Client: The target is a rhodanese domain protein from the Terrabacteria group: MKVIEYENYESYLGKLIDVQHPLDYEEFHDPRSKNIYADKLLLNPGLYLKKNETYYIMCRKGTLSRKVVRMLTFYGYDVVLVKNF

The starting antibody Fv, numbered sequentially along each chain, is: VH: QVQLKQSGPGLVQPSQSLSITCTVSGFSVTSSRVHWVRQSPGKGLEWLGVILYEGTAKYNTPFTSRLSINKDNSKSQVFFKMNSLQSNDTAIYYCARRARKPYGVIIYWGQGTLVTVSA VL: DILLTQSPVILSVSPGERVSFSCRASQSVNNELHWYQQRTNGSPRLLIKYISMLADGIPSRFSGSGSGTDFTLSINSVESEDIADYYCQQPYSLPRTFGAGTKLELK

Folding the sequences together gives this model.
Amino acid sequence: MKVIEYENYESYLGKLIDVQHPLDYEEFHDPRSKNIYADKLLLNPGLYLKKNETYYIMCRKGTLSRKVVRMLTFYGYDVVLVKNF
Amino acid sequence: QVQLKQSGPGLVQPSQSLSITCTVSGFSVTSSRVHWVRQSPGKGLEWLGVILYEGTAKYNTPFTSRLSINKDNSKSQVFFKMNSLQSNDTAIYYCARRARKPYGVIIYWGQGTLVTVSA
Amino acid sequence: DILLTQSPVILSVSPGERVSFSCRASQSVNNELHWYQQRTNGSPRLLIKYISMLADGIPSRFSGSGSGTDFTLSINSVESEDIADYYCQQPYSLPRTFGAGTKLELK
């Protein structure tokens, strides 16, 4: 599983996706991120992601994003867990 | 509280090297990205480069051949060295660090080091 | 490189007036457009992050707006302590770039 510290993420590395529920995202998030709720993303990842791009996956607490990265990696996407937000 | 303190020479002869040390202090500053920016009357603010968490550096293209940024994590120090200075390198040189959370914007700046390259 | 073009070069205003600073990017910077204040002999000070978010400790007379490639910093009632240079900055693409600045001065 590919991992980066939140402190080391920058936008030129790739797109930042926050997988929190929209209500949690509205309350507090990194302004660089796009919200795609984990359940929607995992149901149909091809709707949101391209396999030739690198995505950086985060959430506020880290547990949901770890699940998403593990599953998207299994599906063949290039995804990196952003930890310690 | 994060603080950046700079040391280094103020007057440099043409073609000589510039060395500046940036000492960082604050909460849990164990792995930091430190940026370098200079400010000149003619060109304003220019981003020069950054030292990354793992100790490698990225440089702005015009400076790639003559700029070296290194660090010593045990001393919380970042070292800036630029070779072959000319008069148009006269500027105030800053080290700067971004806020860790929540938004990652550069907010902590050193006091600046005025570097004058004599004609 | 993403070029940030600031206008005007100098703003001359009386205390209490509203003033606006323009910054235009040569290509999209998403929402990663920040504004810095620099007083004489000082280091840059963050004012506005991500177009419109006020940085900690910055007075509410400062505001930011914009979208696409056209961005504005505003001061709704200028005070003497606001006399400074103002810079926009983008970290979206490397190299990180700054505008050339706008000088605010009193008449």

Consultant: Every structure and binding effect discussed here is a computed prediction, and none comes from measurement.

Client: Does heavy P102Y undermine what the starting design already does well against the target?

Consultant: No, it builds on it, with better predicted binding. In CDR-H3, heavy P102 lies against target F28 and makes a backbone hydrogen bond to target Y6, whereas the tyrosine holds no lasting contact. Heavy Y103 picks up target F85, and heavy R98 stops resting against target E7. These contacts don't readily explain the gain. This variant becomes the reference.

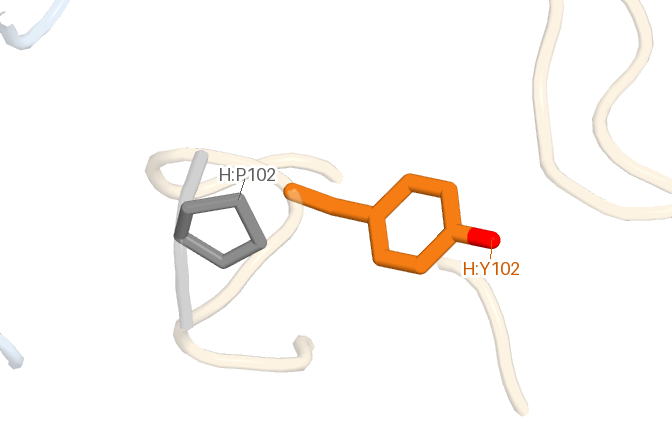
Heavy P102Y, with the old binder laid onto the new pose, the old side chain gray and the new one orange; target residues, blue in these close-ups, are too distant to be drawn. Each close-up shows one of several predicted models, with close polar atoms joined by dashes; the description keeps to bonds found in a majority of the models.

Client: If the binder carried heavy R33D, Y53E and Y103G, would its binding get stronger?

Consultant: No, it is predicted to weaken instead. In CDR-H1, heavy R33 forms a salt bridge with target E10, and aspartate puts a like charge there, a plausible cost. Heavy E53 gains a hydrogen bond to target N8. Heavy G103 trades the ring's contacts with target F28, D30, P31 and F85 for a backbone hydrogen bond to target R32. The reference stays.

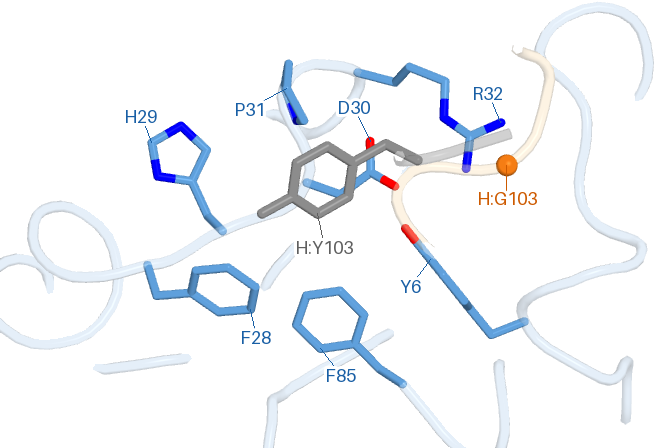
Heavy Y103G with target F28, D30, P31, R32 and F85.

Client: I only have budget for variants that improve binding. Does heavy S32K qualify?

Consultant: It doesn't; predicted binding is about flat. The serine only grazes target E7, while lysine lies against it and forms a salt bridge. The cost of pulling charges out of water may offset that pairing. The edit isn't kept.

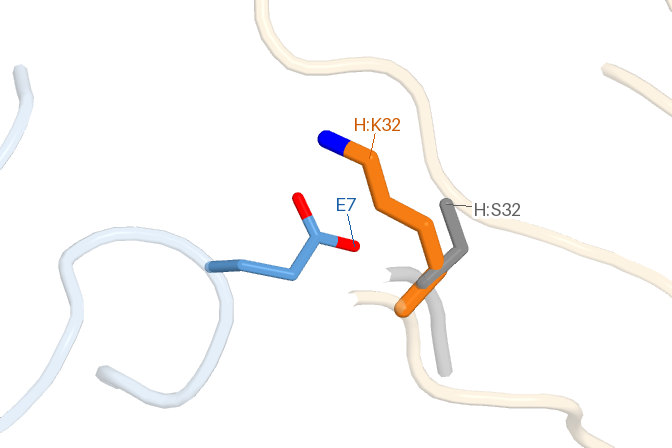
Heavy S32K with target E7.

Client: Do heavy R98Y and Y103N, with light P91V and R96P, weaken or strengthen binding?

Consultant: They weaken it sharply in the prediction, which finds no reliable bound arrangement. In the reference, heavy R98 and light R96 both form salt bridges with target E10, so losing both may matter, but four edits share the blame. We drop them.

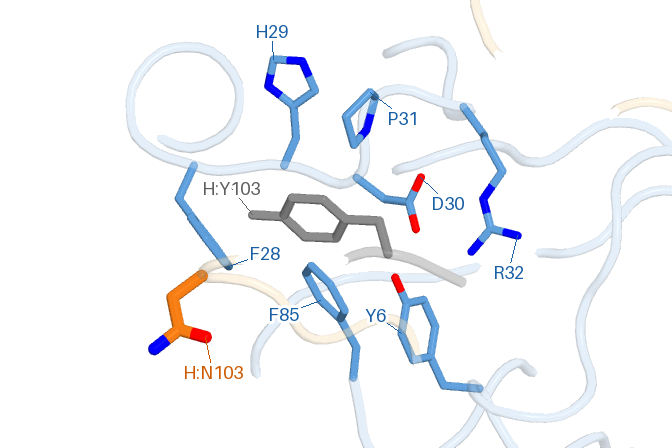
Heavy Y103N, laid onto the earlier design's pose, with target F28, D30, P31 and F85.

Client: Do heavy R98P and Y103G, with light N30G, leave affinity intact?

Consultant: Yes, predicted affinity is essentially intact. Proline gives up heavy R98's salt bridge to target E10 and hydrogen bond to the target E7 backbone, but also removes a positive charge near target R32. Heavy G103 merely brushes the target, and light position 30 has no stable contact either way. Neither heavy R98 nor the heavy Y103 ring seems indispensable here. The reference is unchanged.

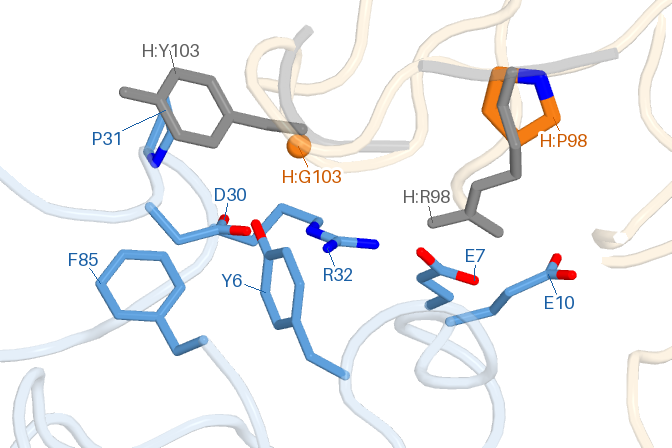
Heavy Y103G and R98P with target Y6, E7, E10, P31 and R32.

Client: Do heavy R33H, Y53K and Y103G undermine what the reference does well?

Consultant: Yes, they undermine its predicted binding. Heavy H33 hydrogen-bonds to target N8 but loses arginine's salt bridge to target E10. Heavy K53 settles against target N8, heavy G103 again swaps ring contacts for a backbone bond to target R32, and heavy R100 loses its bond to the target N84 backbone. Since heavy Y103G appears in a neutral variant too, I suspect the missing charge at heavy 33. We keep the reference.

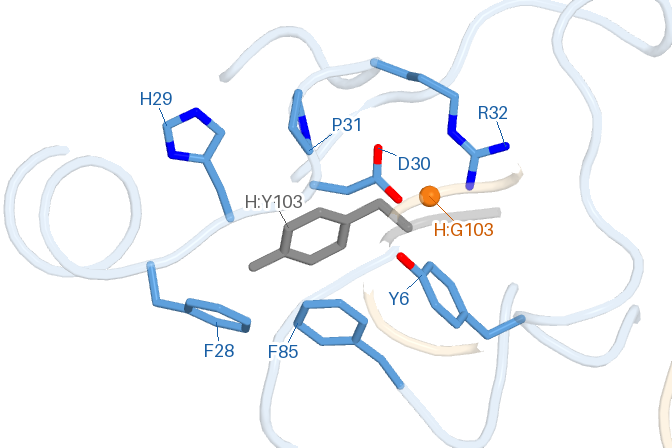
Heavy Y103G with target F28, D30, P31, R32 and F85.

Client: With heavy S31I and R98Q, plus light N30S, would binding get stronger?

Consultant: Yes, it is predicted to get stronger. Heavy Q98 only skims target E7 and E10, giving up a salt bridge but removing the like charge near target R32. Heavy I31 and light S30 make no lasting contact, while heavy S32 gains a hydrogen bond to target E7. Relieved repulsion may help, though the proline variant also removes that charge without a net gain. All three edits enter the reference.

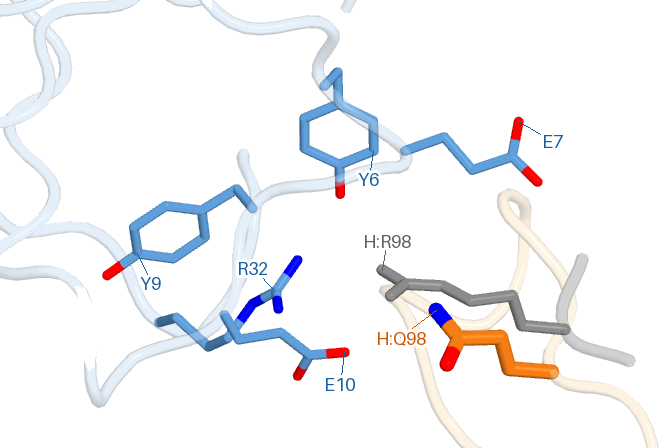
Heavy R98Q with target E7, E10 and R32.

Client: Do heavy R33F and K58W, with light P91R, qualify for my budget?

Consultant: They don't; predicted binding falls steeply, with no dependable model of the complex. Phenylalanine cannot replace heavy R33's salt bridge to target E10. Bulkier residues may also crowd the places where heavy K58 meets target Y12 and light P91 grazes target E10. None is kept.

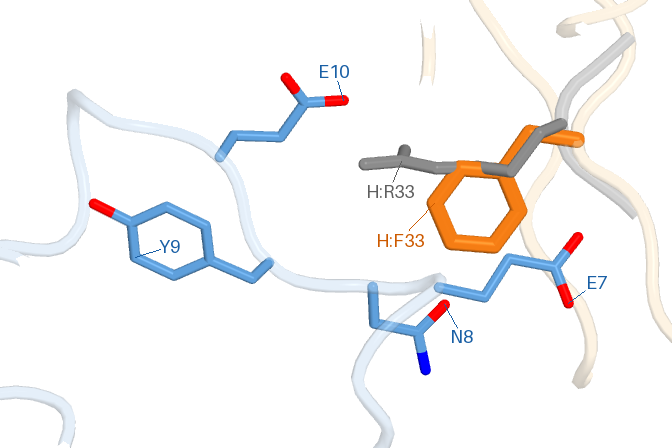
Heavy R33F, laid onto the earlier design's pose, with target E7, N8, Y9 and E10.

Client: Do heavy S32K, R33K and Y53H, with light R96Y, weaken or strengthen binding?

Consultant: They strengthen predicted binding. Heavy K32 replaces a hydrogen bond to target E7 with a salt bridge, as heavy R97 loses its own. Heavy K33 keeps the bridge to target E10 and bonds to the target E7 backbone. Light Y96 exchanges a salt bridge to target E10 for a hydrogen bond, and heavy Q98 adds another. Heavy H53, like the tyrosine, hardly reaches target N8. One charge plus neutral donors may suit target E10, but no edit can be credited alone. This is the new reference.

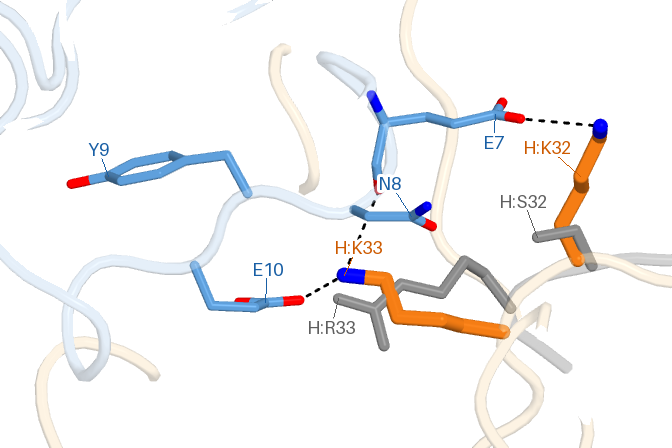
Heavy R33K and S32K with target E7, N8, Y9 and E10.

Client: Do heavy V29L and T30S, with light E32D, leave affinity intact?

Consultant: No, predicted affinity actually increases. Neither heavy position holds a contact before or after. In CDR-L1, the shorter light D32 keeps the hydrogen bond to target S11 but stops lying against target R32. Heavy H53 now bonds to target N8, and light Y92 makes a backbone hydrogen bond with target Y12, while heavy K33 and light Y50 each lose a hydrogen bond. The gain may reflect a subtle reseating. All three carry forward.

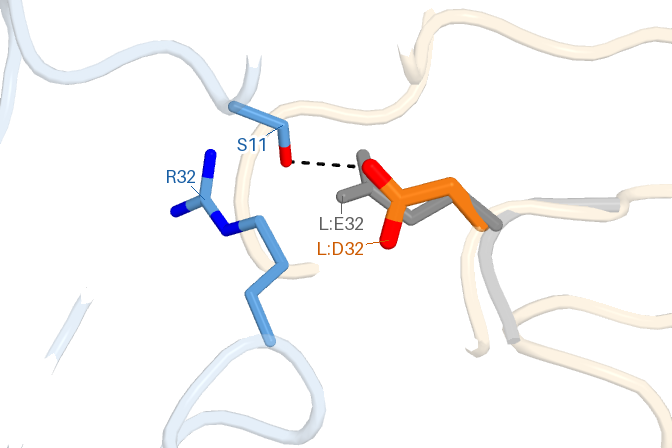
Light E32D with target S11 and R32.

Client: Do heavy K58E, R100E and Y103D undermine what the reference does well?

Consultant: Yes, they severely undermine predicted binding. Heavy E58 loses target Y12. Heavy E100 loses arginine's contact with target Y6 and its hydrogen bonds to the target N84 and F85 backbone. Heavy D103 leaves target F28, D30 and P31, and new contacts from heavy Y102 don't compensate. Added acids probably fit poorly on a face bearing target E7, E10 and D30. The reference stands.

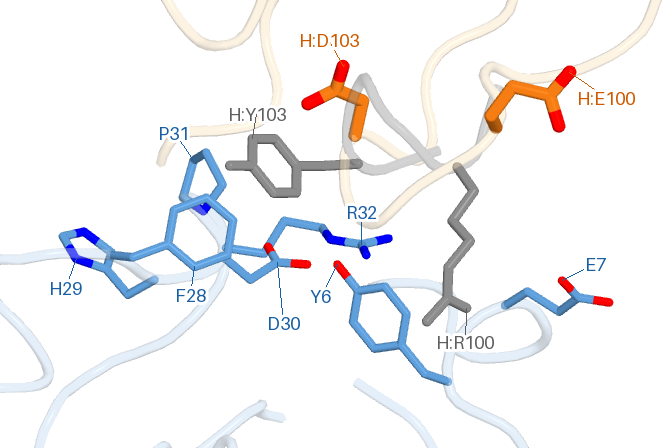
Heavy Y103D and R100E with target Y6, E7, F28, D30 and P31.

Client: If the binder carried heavy R100Y with light Y50I and Y92V, would binding get stronger?

Consultant: No, it is predicted to be much weaker, and no trustworthy pose emerges. The edits remove the arginine that bonds to the target's C-terminal backbone, the CDR-L2 ring covering target P31 and R32, and the tyrosine beside target Y12. Their effects can't be separated, and we discard them.

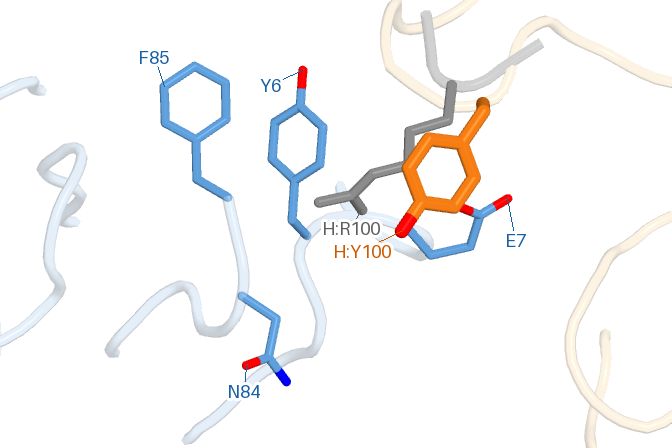
Heavy R100Y, laid onto the earlier design's pose, with target Y6, E7, N84 and F85.

Client: Do heavy R100M and Y103L, with light Y50S and Y96F, qualify as an improvement?

Consultant: They don't; predicted binding drops a long way, leaving the placement uncertain. Heavy M100 and light F96 lack the donors that bond to the target's C-terminal backbone and E10, respectively. The other edits remove both rings around target P31. Any of these losses could contribute, so the reference holds.

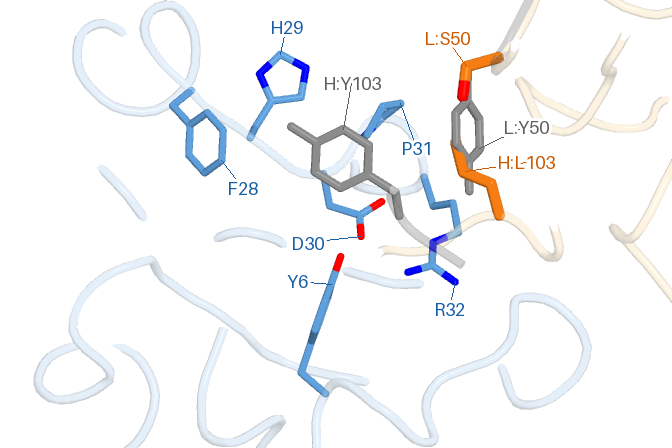
Heavy Y103L and light Y50S, laid onto the earlier design's pose, with target F28, D30, P31 and R32.

Client: Does light Y96N weaken or strengthen binding?

Consultant: It greatly weakens predicted binding, and the model finds no convincing pose. In CDR-L3, light Y96 hydrogen-bonds to target E10, which the original arginine also reaches. Asparagine can donate hydrogen bonds but is much shorter, so reach and bulk probably matter. The tyrosine stays.

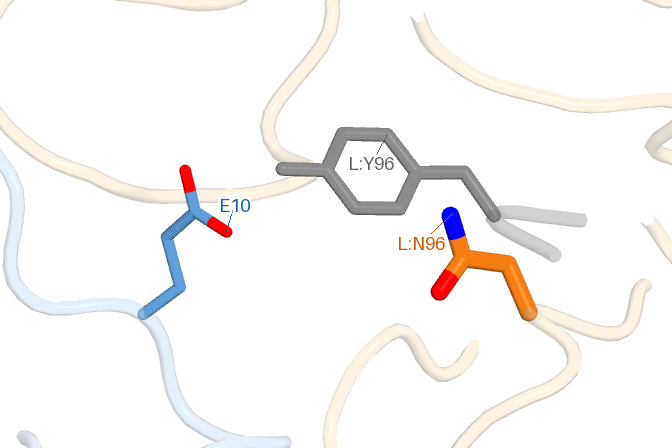
Light Y96N with target E10.

Client: Does light Y50P leave affinity intact?

Consultant: No, predicted affinity drops heavily, again without a credible pose. Light Y50 offers a broad ring to target P31 and R32. Proline removes that surface and may also distort the loop. The edit is rejected.

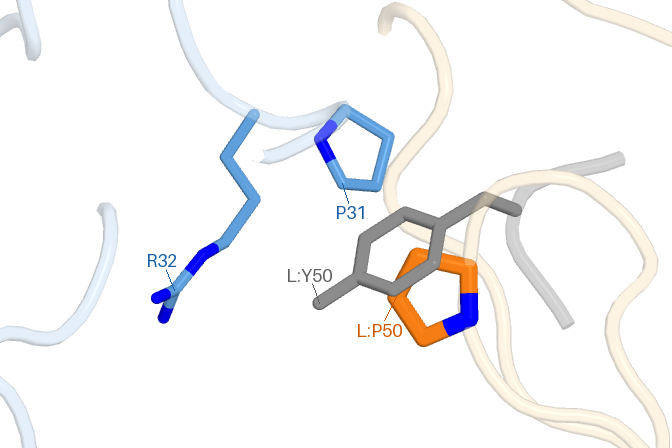
Light Y50P with target P31 and R32.

Client: Which design comes out best overall?

Consultant: The current reference, with a confidently modelled interface and far better predicted binding than the start. It carries heavy V29L, T30S, S31I, S32K, R33K, Y53H, R98Q and P102Y, plus light N30S, E32D and R96Y: VH: QVQLKQSGPGLVQPSQSLSITCTVSGFSLSIKKVHWVRQSPGKGLEWLGVILHEGTAKYNTPFTSRLSINKDNSKSQVFFKMNSLQSNDTAIYYCARQARKYYGVIIYWGQGTLVTVSA VL: DILLTQSPVILSVSPGERVSFSCRASQSVSNDLHWYQQRTNGSPRLLIKYISMLADGIPSRFSGSGSGTDFTLSINSVESEDIADYYCQQPYSLPYTFGAGTKLELK

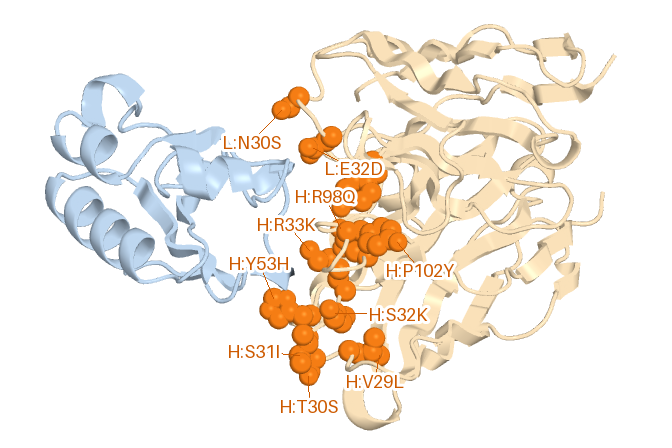
The whole final complex, with the target pale blue, the binder pale orange and side chains that differ from the start as orange spheres.

Client: What does this target want from a binder?

Consultant: The predictions favor surrounding target E10 with a positive side chain at heavy 33, a long hydrogen-bond donor at light 96 and a neutral glutamine at heavy 98. They also favor a tyrosine at light 50 over target P31 and R32, and an arginine at heavy 100 for the target's C-terminal backbone. Heavy K32, H53 and K58 and light D32 add contacts to target E7, N8, Y12 and S11, respectively, while the heavy Y103 ring looks more negotiable.

The predictions argue against removing the charge at heavy 33, loading the heavy loops with acids, shortening light 96 or replacing the light 50 ring. Light 96 and 50 have the clearest support, from single edits; most of the rest is inferred from combinations.